Scientist: Which surface of the target does this nanobody cover?

Colleague: It lies across a helix, the loop leading into it and the neighbouring strands, and reaches a second helix near the C-terminus. The target is a putative pre-16S rRNA nuclease from Candidatus Magasanikbacteria.

Scientist: The target's sequence is: MYPILGIDYGTARIGCAIADAATHIPLPHATIQVKTKEDAFARIVRMVSDERIATVVVGLPLGQEGKETPMSAKAHAFGEELKQKINANVVFEDERYTSRMGKEASNPKEQRTKGNADQRAAMFIVERFIGRL

The starting nanobody is: QVQLQESGGGLVQPGGSLRLSCAASGSTRRIIYTGWYRQDPGKGRELVALIASNGRILYAGSVKGRFTISRDNAKNTVYLEMSSLKPEDTAVYYCNALASQGGGALLSFWGQGTQVTVSS

Predicted structure:
């Protein structure tokens, strides 16, 4: 099940965090600048291989009451397509509890020291998934 | 659990039309998305169209304007109406649903697939 890669999907940027097998602690890993969808898939596929990821957790930014948003639809489709390109398990996590129950949005100084907002969102996605194990 | 049953695939000539159906049964009230993916031989599945429980629709660019996704809530069935079919639309078409399990847990369900072949 470890290592776990968390994905905060966006059309411009993808935040990545990894919880390794030794510590089980999600840490910032990367931000992917999305040029094309195919390039984004290639970058993630390479990351899964290089880091020997066992599980990918894709966050879905659902709205209030668990309702769909335009971004959650795209994240869902991204995750389903990703399943077909990698050997790792791909699962989904509802981001309402990760972003709304996490710490308040950081200022620019905290972003430099603790990872940016995308990477922190990915960390909280992994943390929530682990907490359900 | 959610069970998905596709139907409506077949052989058609270029320019033809087909209507695919995806009937959902089981715990359908928690479904957030239902959609269609297709798979060419030797490739992964790619999104064709997606419909959310609130009616919002997303199409792949390659099918926009030619395919229409719709839902009949009374029958728990999602349709894909395909028109102006091209040989490159040949694929196995899979129905997919994403459903909430509570507490932030989400599960994905797939049908068995239905073959669409566009050939003269």
């Amino acid at each position: 099940m470890y290592p776990i890669l968390g994905i905060d999907y966006g059309t411009a940027r993808i935040g990545c965090a990894i919880a390794d097998a030794a510590t089980h602690i999600p840490l910032p890993h990367a931000t992917i600048q999305v040029k094309t969808k195919e390039d984004a898939f290639a970058r993630i596929v390479r990351m899964v291989s290089d880091e020997r990821i066992a599980t990918v957790v894709v966050g879905l930014p659902l709205g209030q009451e668990g309702k769909e948003t335009p971004m959650s639809a795209k994240a869902h489709a991204f995750g389903e397509e990703l399943k077909q390109k990698i050997n790792a398990n791909v699962v989904f996590e509802d981001e309402r509890y990760t972003s709304r129950m996490g710490k308040e949005a950081s200022n620019p100084k905290e972003q430099r020291t603790k990872g940016n907002a995308d990477q922190r969102a990915a960390m909280f996605i992994v943390e929530r998934f682990i907490g359900r194990l | 659990q959610v069970q998905l049953q596709e139907s409506g695939g077949g052989l058609v000539q270029p320019g033809g039309s087909l209507r695919l159906s995806c009937a959902a049964s089981g715990s359908t009230r928690r479904i957030i998305y239902t959609g269609w993916y297709r798979q060419d031989p030797g490739k992964g599945r790619e999104l064709v169209a997606l419909i959310a429980s609130n009616g919002r629709i997303l199409y792949a660019g390659s099918v926009k304007g030619r395919f229409t996704i719709s839902r009949d809530n009374a029958k728990n069935t999602v349709y894909l109406e395909m028109s102006s079919l091209k040989p490159e639309d040949t694929a196995v078409y899979y129905c997919n649903a994403l459903a909430s399990q509570g507490g932030g847990a989400l599960l994905s369900f797939w049908g068995q697939g239905t073959q669409v072949t566009v050939s003269s």

I number each chain sequentially, without an antibody scheme. What evidence do we have?

Colleague: All the structures and binding outcomes are computational estimates, and none has been measured. Each mutant is compared with the incumbent, the best design up to that point.

Scientist: True or false: tyrosine in place of the binder's Arg56, in CDR2, is predicted to weaken binding.

Colleague: False, the prediction is stronger binding. Arginine forms a salt bridge with the target's Glu68 and rests against Pro70. Tyrosine gives up the bridge and lies against Thr69, Pro70 and Ala73, where the loop enters the helix. A flat ring probably suits this largely nonpolar patch better than a flexible, charged chain. This mutant becomes the incumbent.

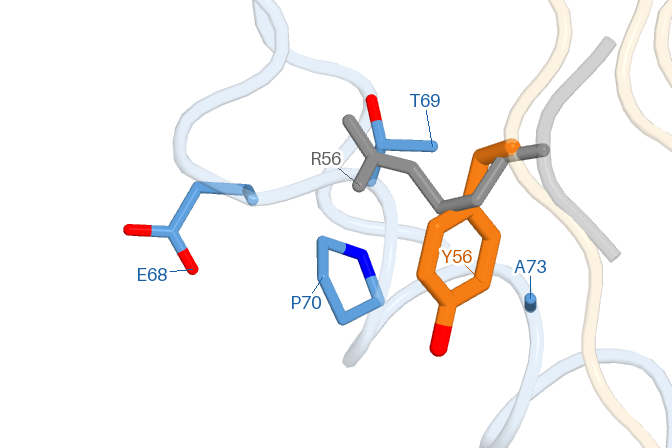
Tyrosine in place of binder Arg56, with the old side chain gray, the new one orange, and target residues Glu68, Thr69, Pro70 and Ala73 blue. Only one of the repeated predictions is pictured each time, with dashes for its possible hydrogen bonds; only those that persist from model to model count as bonds in the text.

Scientist: What is the expected outcome of threonine in place of Tyr33, in CDR1?

Colleague: Binding is predicted to improve. Tyrosine touches the target's Leu62, Ser72, Ala73 and His76, hydrogen-bonding to Ser72 and the Ala73 backbone. Threonine retains the His76 contact and hydrogen-bonds to Glu68, while the binder's Asn54 gains contact with the target's Lys67. The smaller side chain may let the target's loop settle closer. Thr33 is carried forward.

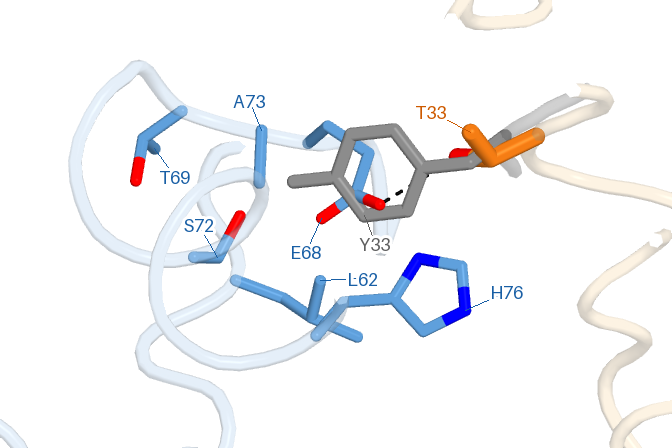
Threonine in place of binder Tyr33, with target residues Leu62, Glu68, Ser72, Ala73 and His76.

Scientist: Is the fit improved by leucine in place of both Ile57 in CDR2 and Ala105 in CDR3, with proline in place of Ser108, also in CDR3?

Colleague: No, predicted binding is about the same. Position 57 has no lasting target contact either way. Leu105 adds the target's Phe129 to alanine's contact with Arg132. Proline sits against the target's Glu80 and Phe92 but cannot make serine's hydrogen bonds to Glu80 and Lys83. Gains and losses may cancel, and the incumbent stays.

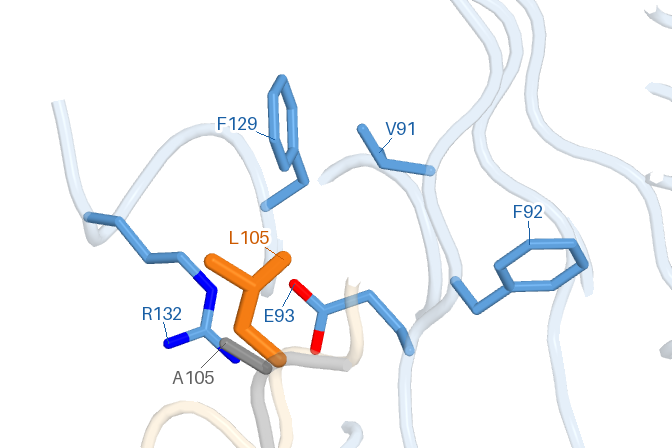
Leucine in place of binder Ala105, with target residues Val91, Phe129 and Arg132.

Scientist: Tighter or looser in the prediction, with tryptophan in place of Leu50 in CDR2, and asparagine in place of both Gly102 and Ser108 in CDR3?

Colleague: Far looser, as modelled. In the incumbent, Leu50 meets the target's Ala73, Gly102 grazes Arg132, and Ser108 bonds to Glu80 and Lys83. The mutant has no reliable docked arrangement, so I cannot describe new contacts. Every replacement adds bulk, which makes crowding plausible, but none can be singled out or kept.

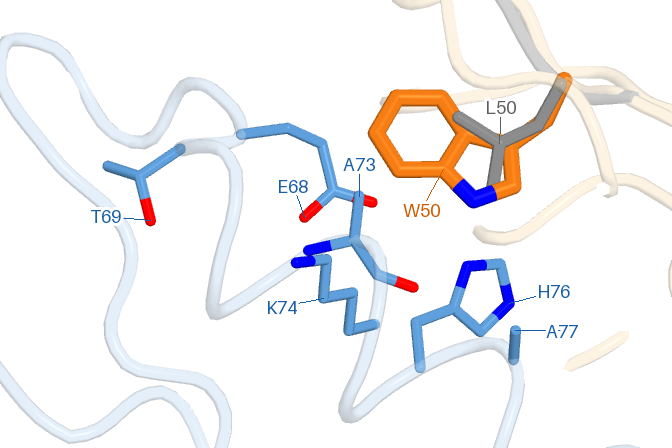
Tryptophan in place of binder Leu50, overlaid on the earlier design's pose, with target residues Ala73, Lys74, His76 and Ala77.

Scientist: Would arginine in place of both Ser53 in CDR2 and Ser100 in CDR3, with leucine in place of Ala105, be expected to raise or lower binding?

Colleague: Raise it, according to the prediction. Arg53 loses serine's hydrogen bond to the target's Lys67 and finds no steady partner. Arg100, where serine had none, forms a salt bridge with the target's Asp94 and a hydrogen bond to the Gly66 backbone, although it approaches the similarly charged Arg96. Leu105 extends alanine's reach from Arg132 to the hydrophobic Val91 and Phe129.

Scientist: Which replacement accounts for that?

Colleague: They aren't separated here, and Leu105 also appeared in the mutant that made no difference. The binder's Gly102 now bonds through its backbone to the target's Arg132, and its Leu107 touches Val91, so CDR3 may be better seated overall. All three replacements enter the incumbent.

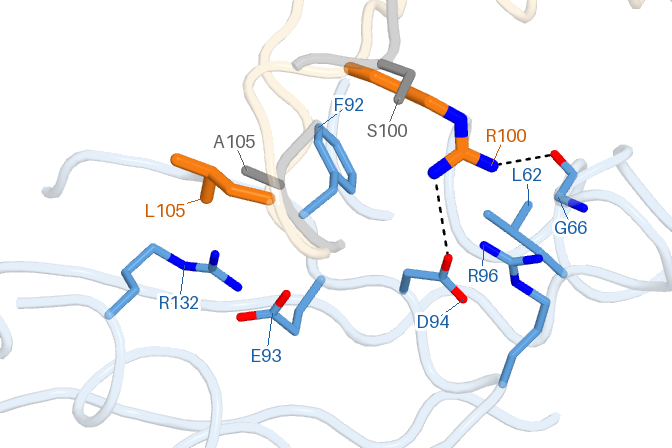
Leucine in place of binder Ala105 and arginine in place of Ser100, with target residues Gly66, Asp94, Arg96 and Arg132.

Scientist: Is the mutant with threonine in place of Ser108 expected to be a better binder than the incumbent?

Colleague: No, it is predicted to be poorer. Threonine keeps serine's hydrogen bond to the target's Glu80 and adds packing against Glu80 and Phe92, while the binder's Ile32 loses touch with the target's Glu68. The local contacts don't explain the decline, though the extra methyl group might nudge the binder out of position. Serine stays.

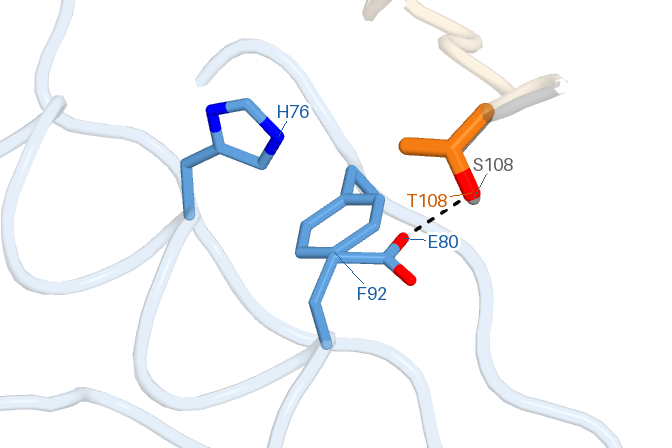
Threonine in place of binder Ser108, with target residues His76, Glu80 and Phe92.

Scientist: True or false: leucine in place of Ile32, in CDR1, is expected to make a weaker binder.

Colleague: False, its computed binding barely shifts. Both isomers lie against the target's Leu62 and Glu68, although neighbouring Thr33 loses its packing on Glu68. This spot seems to accept either branching pattern, and the incumbent keeps isoleucine.

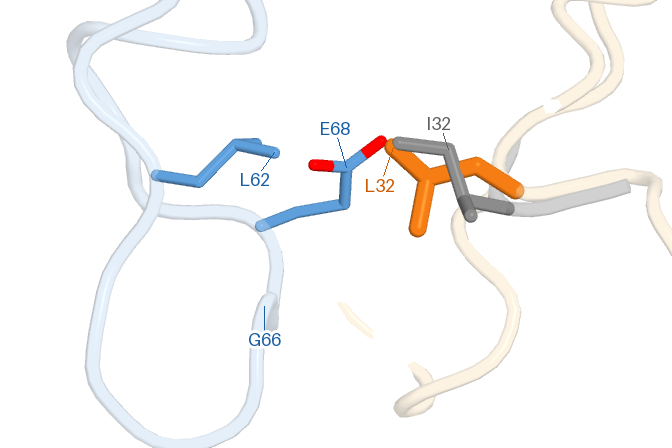
Leucine in place of binder Ile32, with target residues Leu62, Gly66 and Glu68.

Scientist: What should I expect from arginine in place of Ser108?

Colleague: Binding is predicted to be severely impaired. Serine's hydrogen bond to the target's Glu80 might suggest an opportunity for a salt bridge, yet no dependable pose emerges with arginine. Alongside the threonine result, this suggests that room near Glu80 matters more than opposite charge. The incumbent stands.

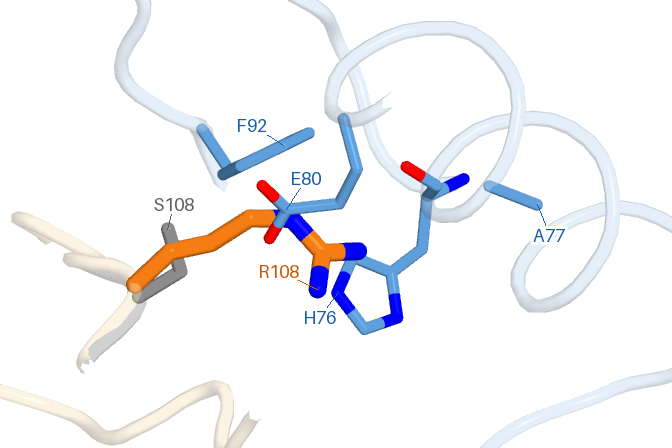
Arginine in place of binder Ser108, overlaid on the earlier design's pose, with target residues His76, Glu80 and Phe92.

Scientist: Does complementarity improve with tyrosine in place of Asn54 in CDR2, plus phenylalanine in place of Leu98 and methionine in place of Leu106 in CDR3?

Colleague: No, modelled binding worsens greatly. Tyr54 still touches the target's Lys67 but loses asparagine's hydrogen bond to the Glu68 backbone. Phe98 adds Leu60 to leucine's contacts with His76 and Phe92. Met106 touches Leu60 and Phe92, but lacks leucine's backbone hydrogen bond with Phe92 and its packing along Glu93 and Asp94. The binder's Ile32, Thr33 and Leu58 also lose contacts, suggesting a broad shift that I cannot pin on one replacement. None is retained.

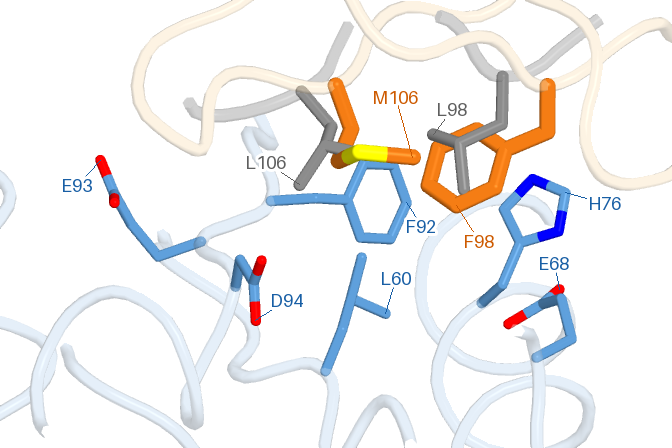
Methionine in place of binder Leu106 and phenylalanine in place of Leu98, with target residues Leu60, His76, Phe92, Glu93 and Asp94.

Scientist: Is modelled binding tighter or looser with leucine in place of Ala52 and methionine in place of Leu58 in CDR2, plus tyrosine in place of Leu105?

Colleague: Much looser, the prediction says. Leu52 keeps alanine's contact with the target's Glu68 and reaches Ala73, while Met58 trades Ala73 for Lys74. Tyr105 has the same partners as leucine. The binder's Ile32, Thr33 and Leu47 each lose packing, so the added bulk may lift it off the loop and helix. The incumbent is unchanged.

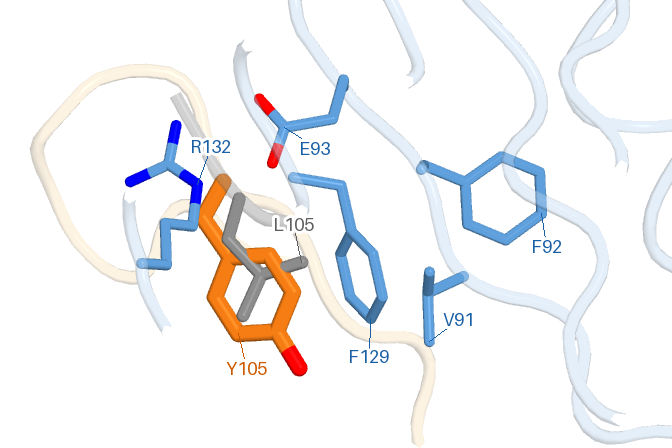
Tyrosine in place of binder Leu105, with target residues Val91, Phe129 and Arg132.

Scientist: Would tyrosine in place of Leu105, on its own, be predicted to raise or lower binding?

Colleague: It is expected to lower it, though less than the triple replacement, which suggests the CDR2 changes added to that loss. Tyrosine still meets the target's Val91, Phe129 and Arg132, so the contacts offer no explanation. Perhaps a rigid ring fits among them less well than leucine, which stays.

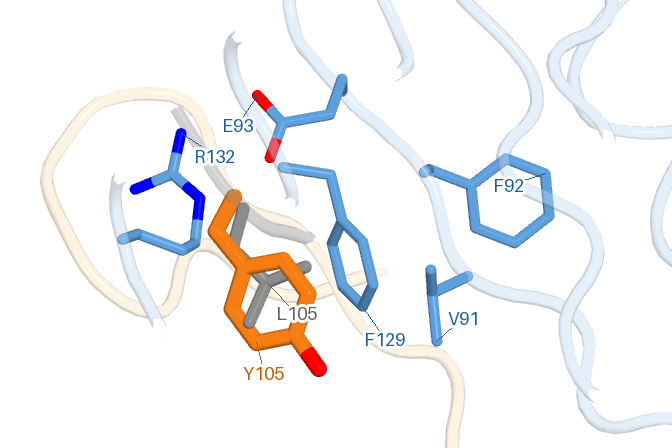
Tyrosine alone in place of binder Leu105, with target residues Val91, Phe92, Phe129 and Arg132.

Scientist: Is glutamate in place of Leu105 expected to give a better binder?

Colleague: No, a poorer one is predicted. Glutamate abandons the target's Val91 and Phe129 and only brushes Arg132, forming no salt bridge. The binder's Gly102 also loses its bond to Arg132, and small gains elsewhere don't compensate. Despite the nearby positive charge, this site appears to prefer an aliphatic group, and Leu105 remains.

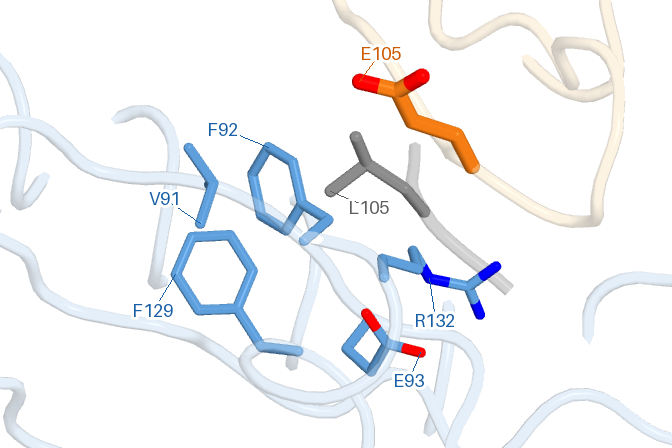
Glutamate in place of binder Leu105, with target residues Val91, Phe129 and Arg132.

Scientist: True or false: threonine in place of Leu106 weakens computed binding.

Colleague: True, it is predicted to be far weaker. Leucine lies along the target's Phe92, Glu93 and Asp94, its backbone hydrogen-bonded to that of Phe92. Threonine touches only Leu60. The binder's Gly102 loses its bond to Arg132, and Leu105 slips off Val91. I infer that leucine's side chain holds this stretch of CDR3 against the strand, so that even backbone bonds depend on it. The incumbent keeps it.

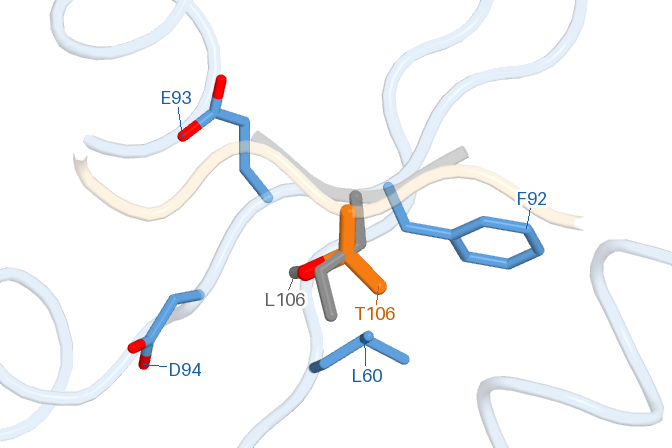
Threonine in place of binder Leu106, with target residues Leu60, Phe92, Glu93 and Asp94.

Scientist: What is expected with aspartate in place of Asn54, isoleucine in place of Leu58 and glutamine in place of Leu106?

Colleague: Predicted binding is greatly impaired. In the incumbent, these positions engage the target's Lys67 and Glu68, its Ala73, and its strand around Phe92, respectively. The mutant cannot be placed with confidence. Aspartate might repel Glu68, and polar glutamine might anchor poorly, but their effects can't be separated from isoleucine's. None goes forward.

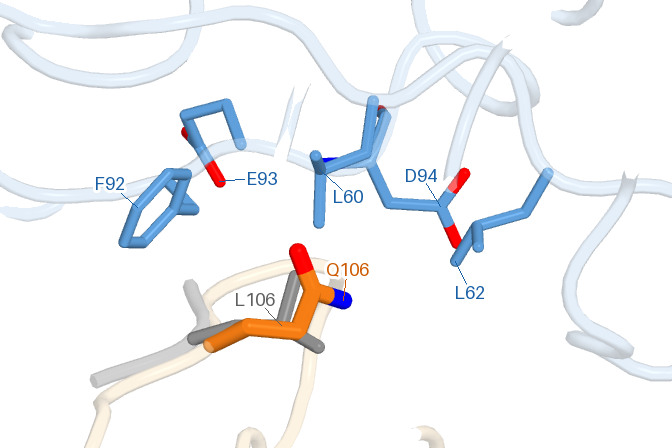
Glutamine in place of binder Leu106, with target residues Leu60, Leu62, Phe92, Glu93 and Asp94.

Scientist: Does arginine in place of Tyr56 improve the fit?

Colleague: No, computed binding becomes far worse. Tyrosine covers the target's Pro70 and Ala73. Arginine touches Thr69 and Pro70, losing Ala73 without recovering its original salt bridge to Glu68. That may be because Glu68 is now engaged by the binder's Thr33. Tyrosine stays.

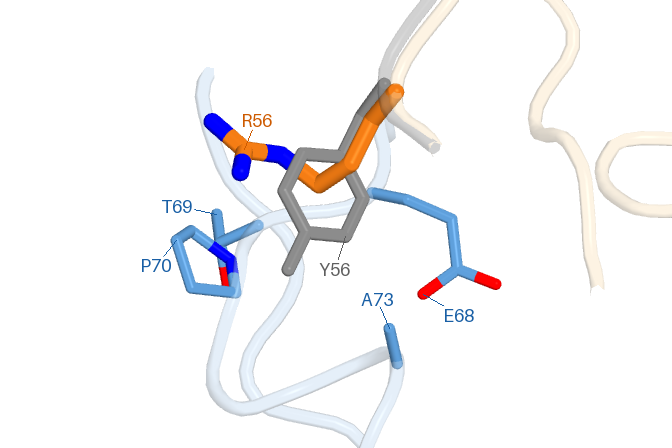
Arginine in place of binder Tyr56, with target residues Glu68, Thr69, Pro70 and Ala73.

Scientist: Which design is best overall?

Colleague: The one with Thr33, Arg53, Tyr56, Arg100 and Leu105. It is predicted to bind far better than the starting nanobody, with a confidently modelled interface.

Its sequence is: QVQLQESGGGLVQPGGSLRLSCAASGSTRRIITTGWYRQDPGKGRELVALIARNGYILYAGSVKGRFTISRDNAKNTVYLEMSSLKPEDTAVYYCNALARQGGGLLLSFWGQGTQVTVSS

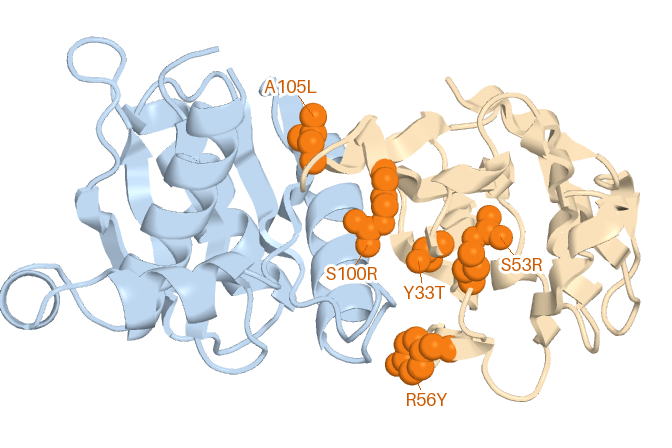
The whole final complex, with the target pale blue, the binder pale orange and the side chains that differ from the start as orange spheres.

Scientist: So what does this target want from a binder?

Colleague: Along its strand, the predictions favor leucine at binder position 106, with backbone bonds from CDR3 to the target's Phe92 and Asp94. They also favor leucine at 105, against Val91, Phe129 and Arg132. Arginine at 100 pairs with Asp94, though its own contribution is uncertain.

Where the target's loop enters the helix, they favor an aromatic ring at binder position 56, over Pro70 and Ala73, and a small hydrogen-bonding residue at 33, beside Glu68. Isoleucine or leucine serves at 32. Further along the helix, the binder's Tyr37, Asn96 and Trp110 surround the target's Glu80, though they were never varied, and little serine suits position 108 beside them.

The predictions argue against threonine or arginine at 108, threonine at 106, and tyrosine or glutamate at 105. They also warn against trading packing for a hoped-for salt bridge, as with arginine at 56, since a nearby opposite charge is no guarantee of a better fit.